Scientist: The target is the ribonuclease VapC from Chloroflexales: MRIYLDTCTLHRPLDDRTQLRIALEADAVLTLLTLCAQGTLTLVVSAVNAFETARNPRPQRALFVQAIMARAAEYIPLTDEIEARAQELERAGVKAIDALHWATAEAAGVDRFCTCDDRFYRKMKAVPGVTLKAVTPLELIQEVVPC

The starting design is an 81-residue minibinder: HEKKVEKYEKALEEFYDRLKELEDKVSKDHKELFREIAEFLYDILQDFAEMLLKMDDEDGVEEFEEIVEIFYEIFERFASR

A model of the two together, with the target as the first chain:
Amino acid sequence: MRIYLDTCTLHRPLDDRTQLRIALEADAVLTLLTLCAQGTLTLVVSAVNAFETARNPRPQRALFVQAIMARAAEYIPLTDEIEARAQELERAGVKAIDALHWATAEAAGVDRFCTCDDRFYRKMKAVPGVTLKAVTPLELIQEVVPC
Amino acid sequence: HEKKVEKYEKALEEFYDRLKELEDKVSKDHKELFREIAEFLYDILQDFAEMLLKMDDEDGVEEFEEIVEIFYEIFERFASR
Repeated sequence: MRIYLDTCTLHRPLDDRTQLRIALEADAVLTLLTLCAQGTLTLVVSAVNAFETARNPRPQRALFVQAIMARAAEYIPLTDEIEARAQELERAGVKAIDALHWATAEAAGVDRFCTCDDRFYRKMKAVPGVTLKAVTPLELIQEVVPC
Repeated sequence: HEKKVEKYEKALEEFYDRLKELEDKVSKDHKELFREIAEFLYDILQDFAEMLLKMDDEDGVEEFEEIVEIFYEIFERFASR
């Protein structure tokens, strides 16, 4: 199974964990990344992840996320086809950066798009003609670790 | 530079030792997952320390130690289950 995480989801393990939901999501993402390192899952990252990570206001945390990305199995560059598809999604009401993430994951042919962003998750379930499956980290863990 | 290397190495050794102590408290059903996540994270933290050394940032060691503590708190939660 090949998975794509948007940048906020890749960063989740470093986020403030005072809220239980964020703590549970951090645990799930860390477990997913461990499964990717073992070859059980395949992590796909992209130029969009790299762009956002480079603009993190905490540069040391950006380096930690870059260390995670360096271990990913696949890196997807930004292409004209991806940009064109992202523009279609923008016209359908998807935010520009989210549209780039989704278009990249589509072009890569990943099995799951994993996001902690509830608004984006709900929006992508409502867009007609979308075949790529959006999941939360907790949903994805339940799929791949059946206990 | 060499002093920073020693600080990162010490922080990693202390983190690993603290995780070994927590592992003894983890239920048998969860010990394997605990070890697998700990091994992955140790590898990532080694790469992270190398990247911080290349950056040669004055706050690099402090940020590294802060991130290590974030992850230690995650493992404490595993051990209390």

How does it sit?

Colleague: Its second and third helices cover a greasy target patch around Leu30 and Phe64, with salt bridges to Arg17, Asp27, Arg58, Arg61 and Arg71 at the rim. All structures and binding effects here are a model's predictions, not measurements.

Scientist: Does a mutant with methionine in place of Leu41 and lysine in place of Arg77 grip more weakly or strongly?

Colleague: More weakly, by prediction. Met41 still meets the target's Phe64, but Lys77, on helix three, loses arginine's contact with the target's Ala23 and salt bridge to Asp27. Lysine's shorter reach may be responsible.

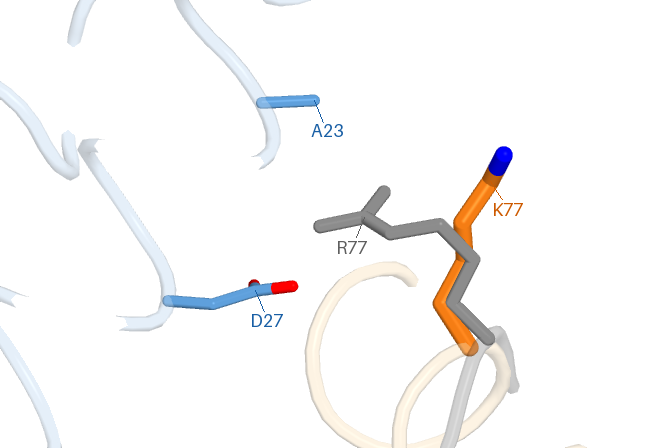
Lysine in place of Arg77 near Ala23 and Asp27, with the old side chain gray, the new orange and target residues blue. Each close-up shows one of several predicted models, with close polar atoms joined by dashes; the discussion ignores those that don't recur across predictions.

Scientist: Suppose we put proline in place of Glu36 and serine in place of Asp59. An upgrade?

Colleague: No, a large predicted downgrade. Glu36 rests against the target's Gln38, which proline only grazes, and Ser59 loses a faint touch on the target's Gln60. Proline lacks a backbone hydrogen-bond donor and may distort helix two.

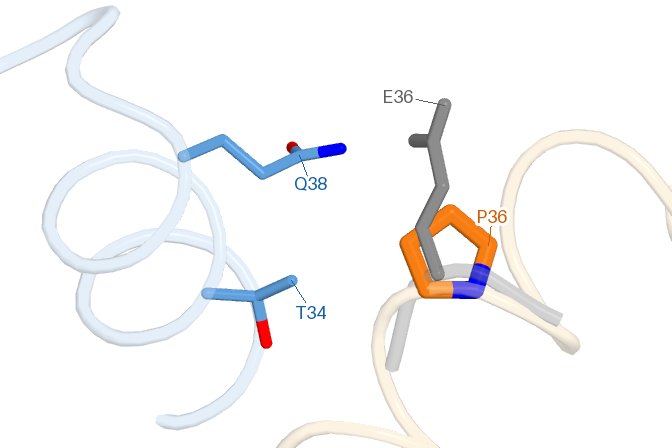
Proline in place of Glu36, by the target's Thr34 and Gln38.

Scientist: Would glutamine in place of Phe71 and aspartate in place of Glu73 compromise the hold?

Colleague: Unlikely; the predicted hold tightens, so this becomes the parent sequence. On helix three, Phe71's packing against the target's Pro13, Leu14, Leu30 and Phe64 gives way to a hydrogen bond from glutamine to Pro13's backbone. Asp73 keeps the salt bridge to the target's Arg17 and adds packing. Either mutation could help.

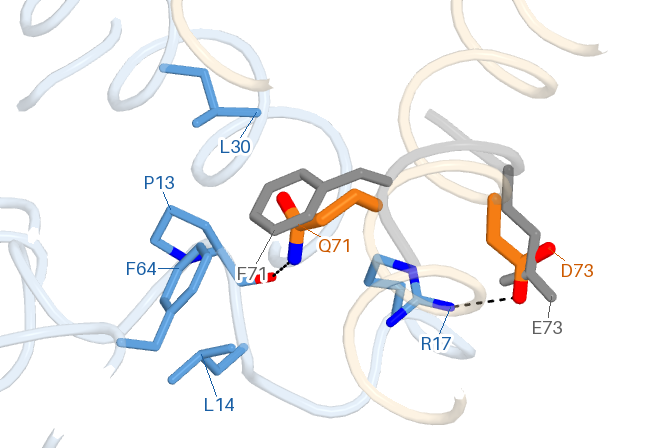
Glutamine in place of Phe71 and aspartate in place of Glu73, with the target's Pro13, Arg17 and Phe64.

Scientist: With asparagine in place of Leu33, tryptophan in place of Leu45 and leucine in place of Gln71, is the binder less sticky?

Colleague: Yes, far less in the model, which finds no reliable placement. In the parent sequence, Leu33 and Leu45 touch the target's Thr31 and Phe64. Tryptophan may crowd that spot, and leucine cannot make Gln71's hydrogen bond, but the cause is unresolved.

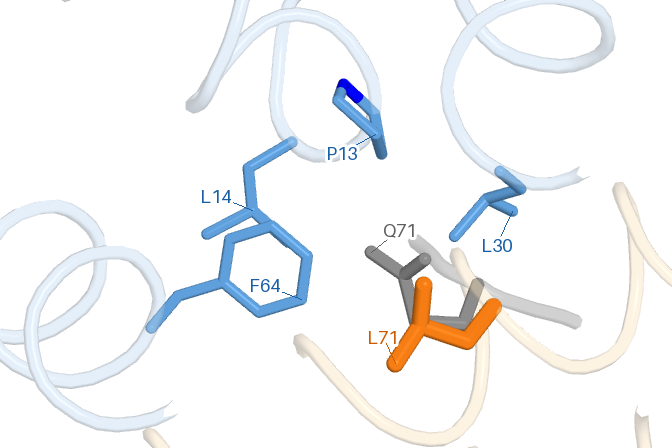
Leucine in place of Gln71, near the target's Pro13, Leu14, Leu30 and Phe64.

Scientist: How would binding shift with leucine in place of Phe40 and aspartate in place of Glu69?

Colleague: It is predicted to weaken. On helix two, Leu40 keeps the target's Leu33 and Thr34 but loses Ala37, perhaps for lack of reach. Position 69 only brushes the target's Arg17 either way.

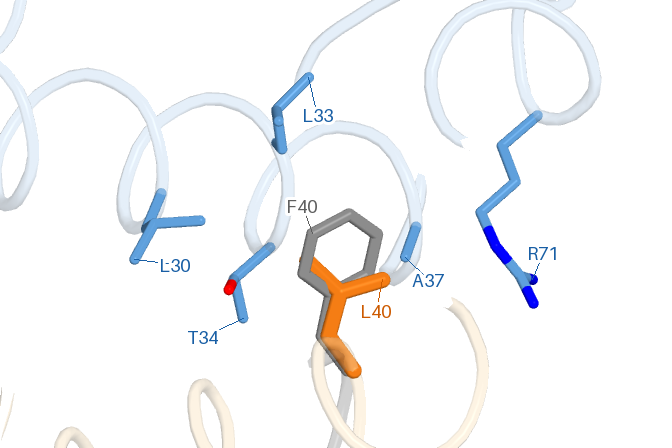
Leucine in place of Phe40, beside the target's Leu33, Thr34 and Ala37.

Scientist: Do lysine in place of Ile37 and tyrosine in place of Ile74 loosen or strengthen the grip?

Colleague: They strengthen the modelled grip, and both carry forward. Lys37 keeps the packing on the target's Thr31 and Thr34, adds Leu30 and pairs with the acidic Asp27. Tyr74 leaves the target's Asp27 and Leu30, reaches Arg17 and Ala23, and hydrogen-bonds to Asp15's backbone. Both combine a greasy body with a polar tip, which may suit this rim.

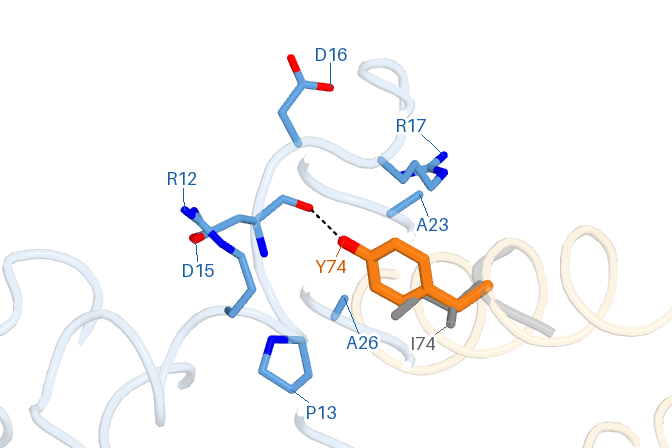
Tyrosine in place of Ile74, among the target's Pro13, Asp15, Arg17 and Ala23.

Scientist: Would threonine in place of Glu36, tyrosine in place of Leu52 and tyrosine in place of Glu63 be an upgrade?

Colleague: No, a steep predicted downgrade, with no dependable docking. Glu36 is marginal in the parent sequence, but Leu52 lies against the target's Gln60 and Leu63, and Glu63 pairs with its Arg58 and Arg61. Added bulk or lost charge could be responsible.

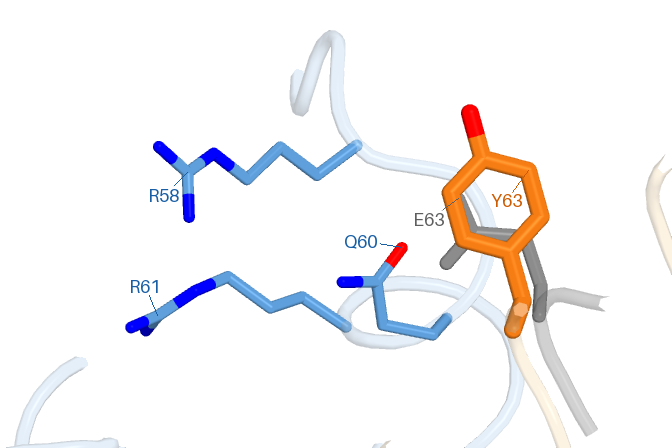
Tyrosine in place of Glu63, near the target's Arg58, Gln60 and Arg61.

Scientist: Might glutamate in place of Asp43, valine in place of Phe48 and asparagine in place of Ile70 compromise the hold?

Colleague: Yes, the computed hold weakens. Position 43 still skims the target's Arg71. Val48 keeps the target's Leu63 and Phe64 but loses Gln60, while polar Asn70 gives up isoleucine's packing against the target's Arg17. Their separate costs are unknown.

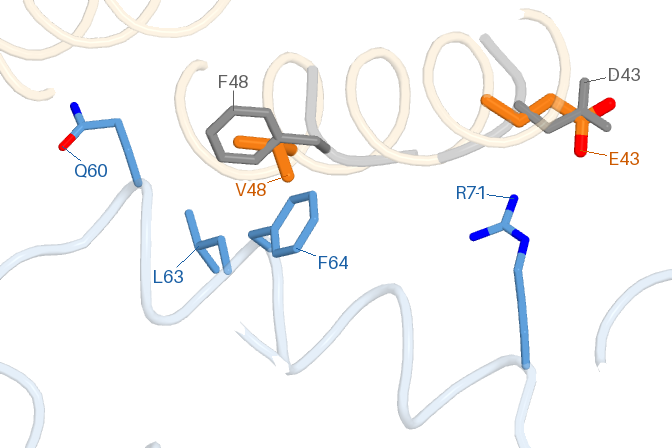
Valine in place of Phe48 and glutamate in place of Asp43, with the target's Leu63, Phe64 and Arg71.

Scientist: Does glycine in place of Met51, with aspartate in place of Glu69, reduce stickiness?

Colleague: No, predicted stickiness is about equal, and the parent sequence stays. Glycine sheds most of Met51's contact with the target's Leu63, Gln66 and Ala67, while Asp69 remains peripheral. That end of helix two may contribute little.

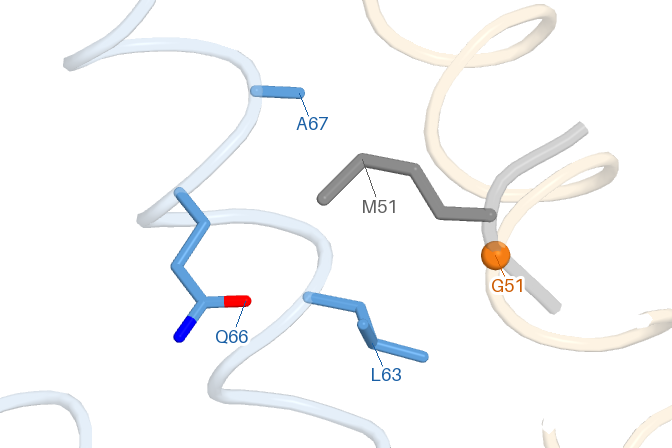
Glycine in place of Met51, opposite the target's Leu63, Gln66 and Ala67.

Scientist: How would binding respond to tyrosine in place of Phe48, threonine in place of Ile67 and tyrosine in place of Phe78?

Colleague: We would expect it to weaken. Tyr48 keeps its packing and adds a hydrogen bond to the backbone of the target's Gln60; position 78 stays marginal. Thr67 loses the target's Arg61 and brings a hydroxyl beside its greasy Leu14 and Phe64, possibly a poor match.

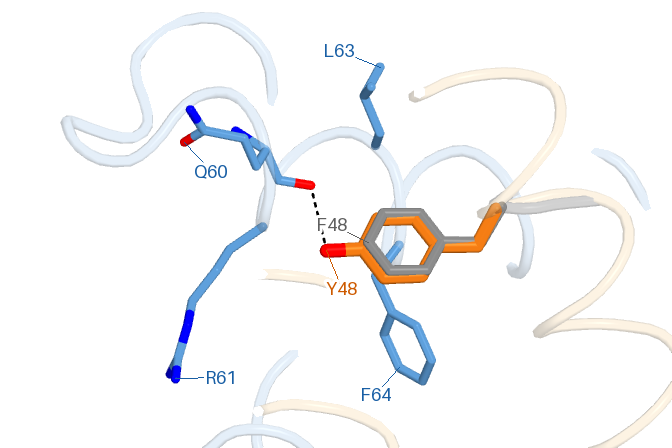
Tyrosine in place of Phe48, against the target's Gln60, Leu63 and Phe64.

Scientist: Is the grip weaker or stronger with glutamate in place of Lys37, asparagine in place of Asp43 and glutamate in place of Asp47?

Colleague: Weaker, the model says. Glu37 hydrogen-bonds to the target's Thr31, but the charge reversal ends the pairing with Asp27. Glu47 touches the target's Ala67 instead of bridging to Arg71, and Asn43 changes little. The lost salt bridges plausibly explain it.

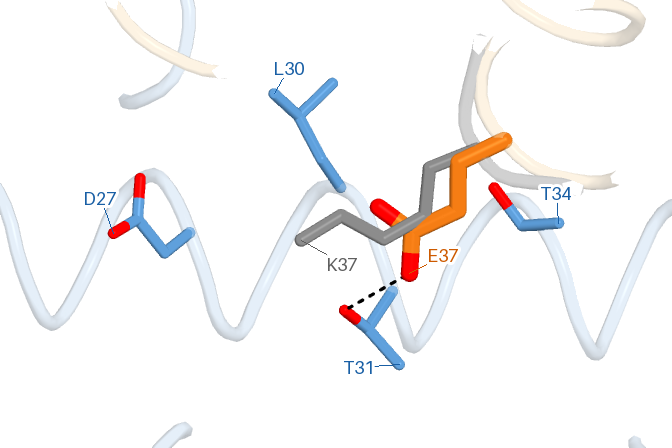
Glutamate in place of Lys37, near the target's Asp27, Thr31 and Thr34.

Scientist: Suppose a mutant has tyrosine in place of Glu36, methionine in place of Phe40 and methionine in place of Tyr74. An upgrade?

Colleague: More of a wash in the prediction, so nothing carries forward. Tyr36 leans on the target's Gln38, and Met40 retains the ring's contacts except the target's Ala37. Met74 loses tyrosine's hydrogen bond and settles against the target's Ala26, Asp27 and Leu30. Gains and losses may cancel.

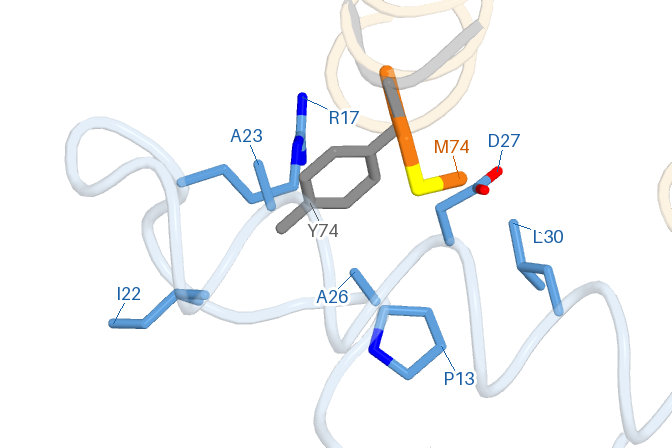
Methionine in place of Tyr74, with the target's Ala26, Asp27 and Leu30.

Scientist: Would glutamate in place of Ile44 and aspartate in place of Arg77 compromise the hold?

Colleague: Yes, severely, by prediction. Glu44 gains a salt bridge to the target's Arg71 but loses Phe64 and Ala67. Asp77 pairs with the target's Arg17, giving up a hydrogen bond to its backbone and contact with Ala23. A charge in the greasy middle of helix two may cost more than these pairings return.

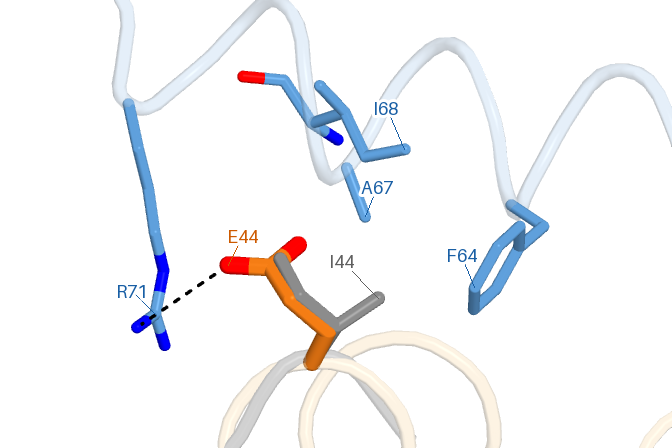
Glutamate in place of Ile44, by the target's Phe64, Ile68 and Arg71.

Scientist: With tyrosine in place of Ile67 and asparagine in place of Phe78, does stickiness drop?

Colleague: Yes, modelled stickiness drops sharply. Position 78 stays marginal, but Tyr67 keeps only the target's Leu14, losing Arg61 and Phe64. The binder's Leu45 and Phe48 also leave Phe64, suggesting the ring pries the surfaces apart.

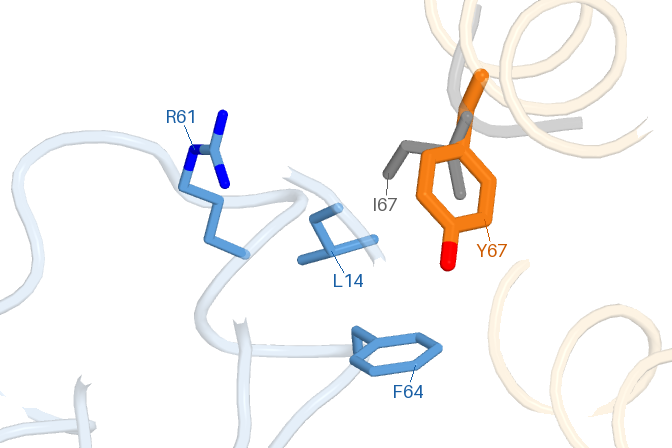
Tyrosine in place of Ile67, near the target's Leu14, Arg61 and Phe64.

Scientist: How would binding shift with methionine in place of Glu66 and serine in place of Gln71?

Colleague: It is expected to weaken greatly. Neutral Met66, on helix three, forfeits the salt bridges to the target's Arg58 and Arg61. Serine seems too short for glutamine's hydrogen bond to the target's Pro13.

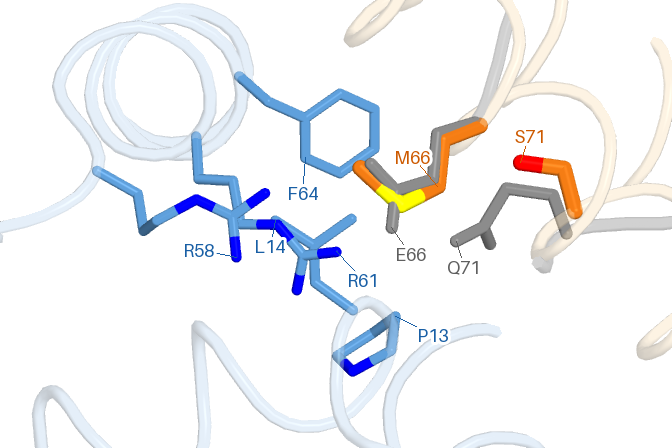
Methionine in place of Glu66 and serine in place of Gln71, with the target's Pro13, Arg58 and Arg61.

Scientist: Do aspartate in place of Ile70, tryptophan in place of Tyr74 and tyrosine in place of Phe75 weaken or strengthen the grip?

Colleague: They greatly weaken the predicted grip. Asp70, despite its opposite charge, loses contact with the target's Arg17. Trp74 loses the target's Pro13, Ala26 and the Asp15 hydrogen bond, and Tyr75 nearly leaves the target's Leu30. Helix three probably fits less snugly.

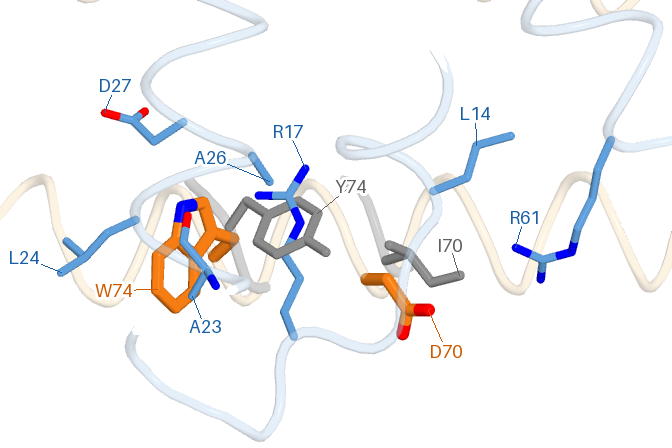
Tryptophan in place of Tyr74 and aspartate in place of Ile70, near the target's Arg17, Ala23 and Asp27.

Scientist: Suppose we put valine in place of Leu41, alanine in place of Asp43 and valine in place of Phe48. An upgrade?

Colleague: Yes, a predicted upgrade, and all are kept. Val41 leaves the target's Phe64, Ala43 only skims its Arg71, and Val48 again loses its Gln60. However, the binder's Glu66 and Ile67 now reach Gln60, and Gln71 meets Phe64. Smaller side chains may let helix three settle closer. Val48 also appears in a mutant predicted to be weaker, so its companions seem to matter.

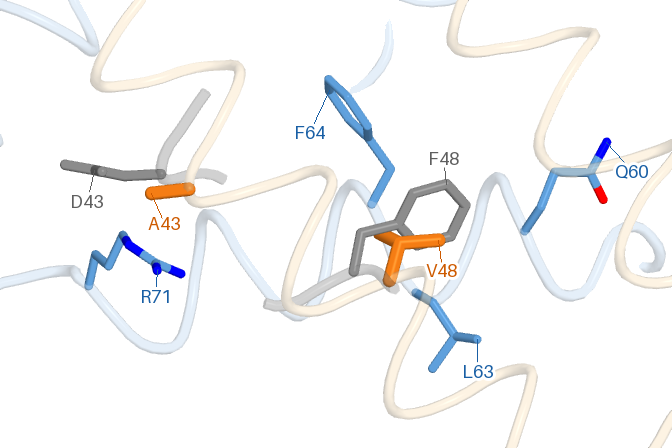
Valine in place of Phe48 and alanine in place of Asp43, with the target's Leu63, Phe64 and Arg71.

Scientist: Which design is best overall?

Colleague: That last mutant, predicted to bind far better than the start, with a confidently modelled interface: HEKKVEKYEKALEEFYDRLKELEDKVSKDHKELFREKAEFVYAILQDVAEMLLKMDDEDGVEEFEEIVEIQYDYFERFASR

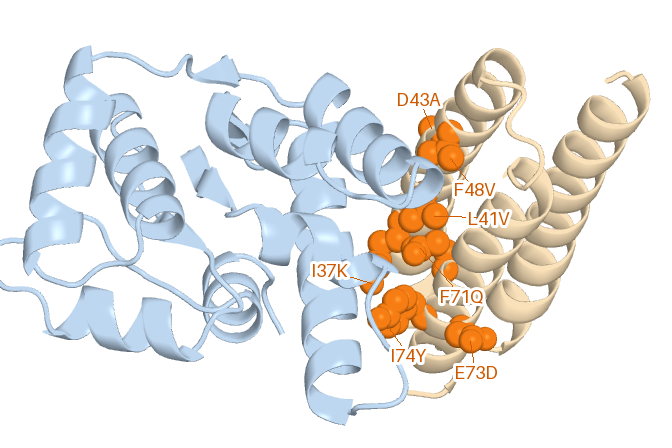
The final complex, target pale blue and binder pale orange, with side chains that differ from the start as orange spheres.

Scientist: What does this target want from a binder?

Colleague: The predictions favor a hydrophobic center: the binder's Ile44, Leu45, Val48 and Ile67 over the target's Leu14, Leu63 and Phe64, flanked by Phe40 and Ile70. At the rim, they favor the binder's Lys37 opposite the target's Asp27, Asp47 opposite Arg71, Glu66 opposite Arg58 and Arg61, and Asp73 opposite Arg17. The binder's Gln71, Tyr74 and Arg77 supply hydrogen bonds to the target's backbone, although methionine at 74 is tolerated in one combination.

They disfavor mutants with proline in helix two, polar residues at binder positions 44, 67 or 70, bulky rings at 45 or 67, or lost rim charges. Since the mutations come in groups, each single-position preference remains an inference.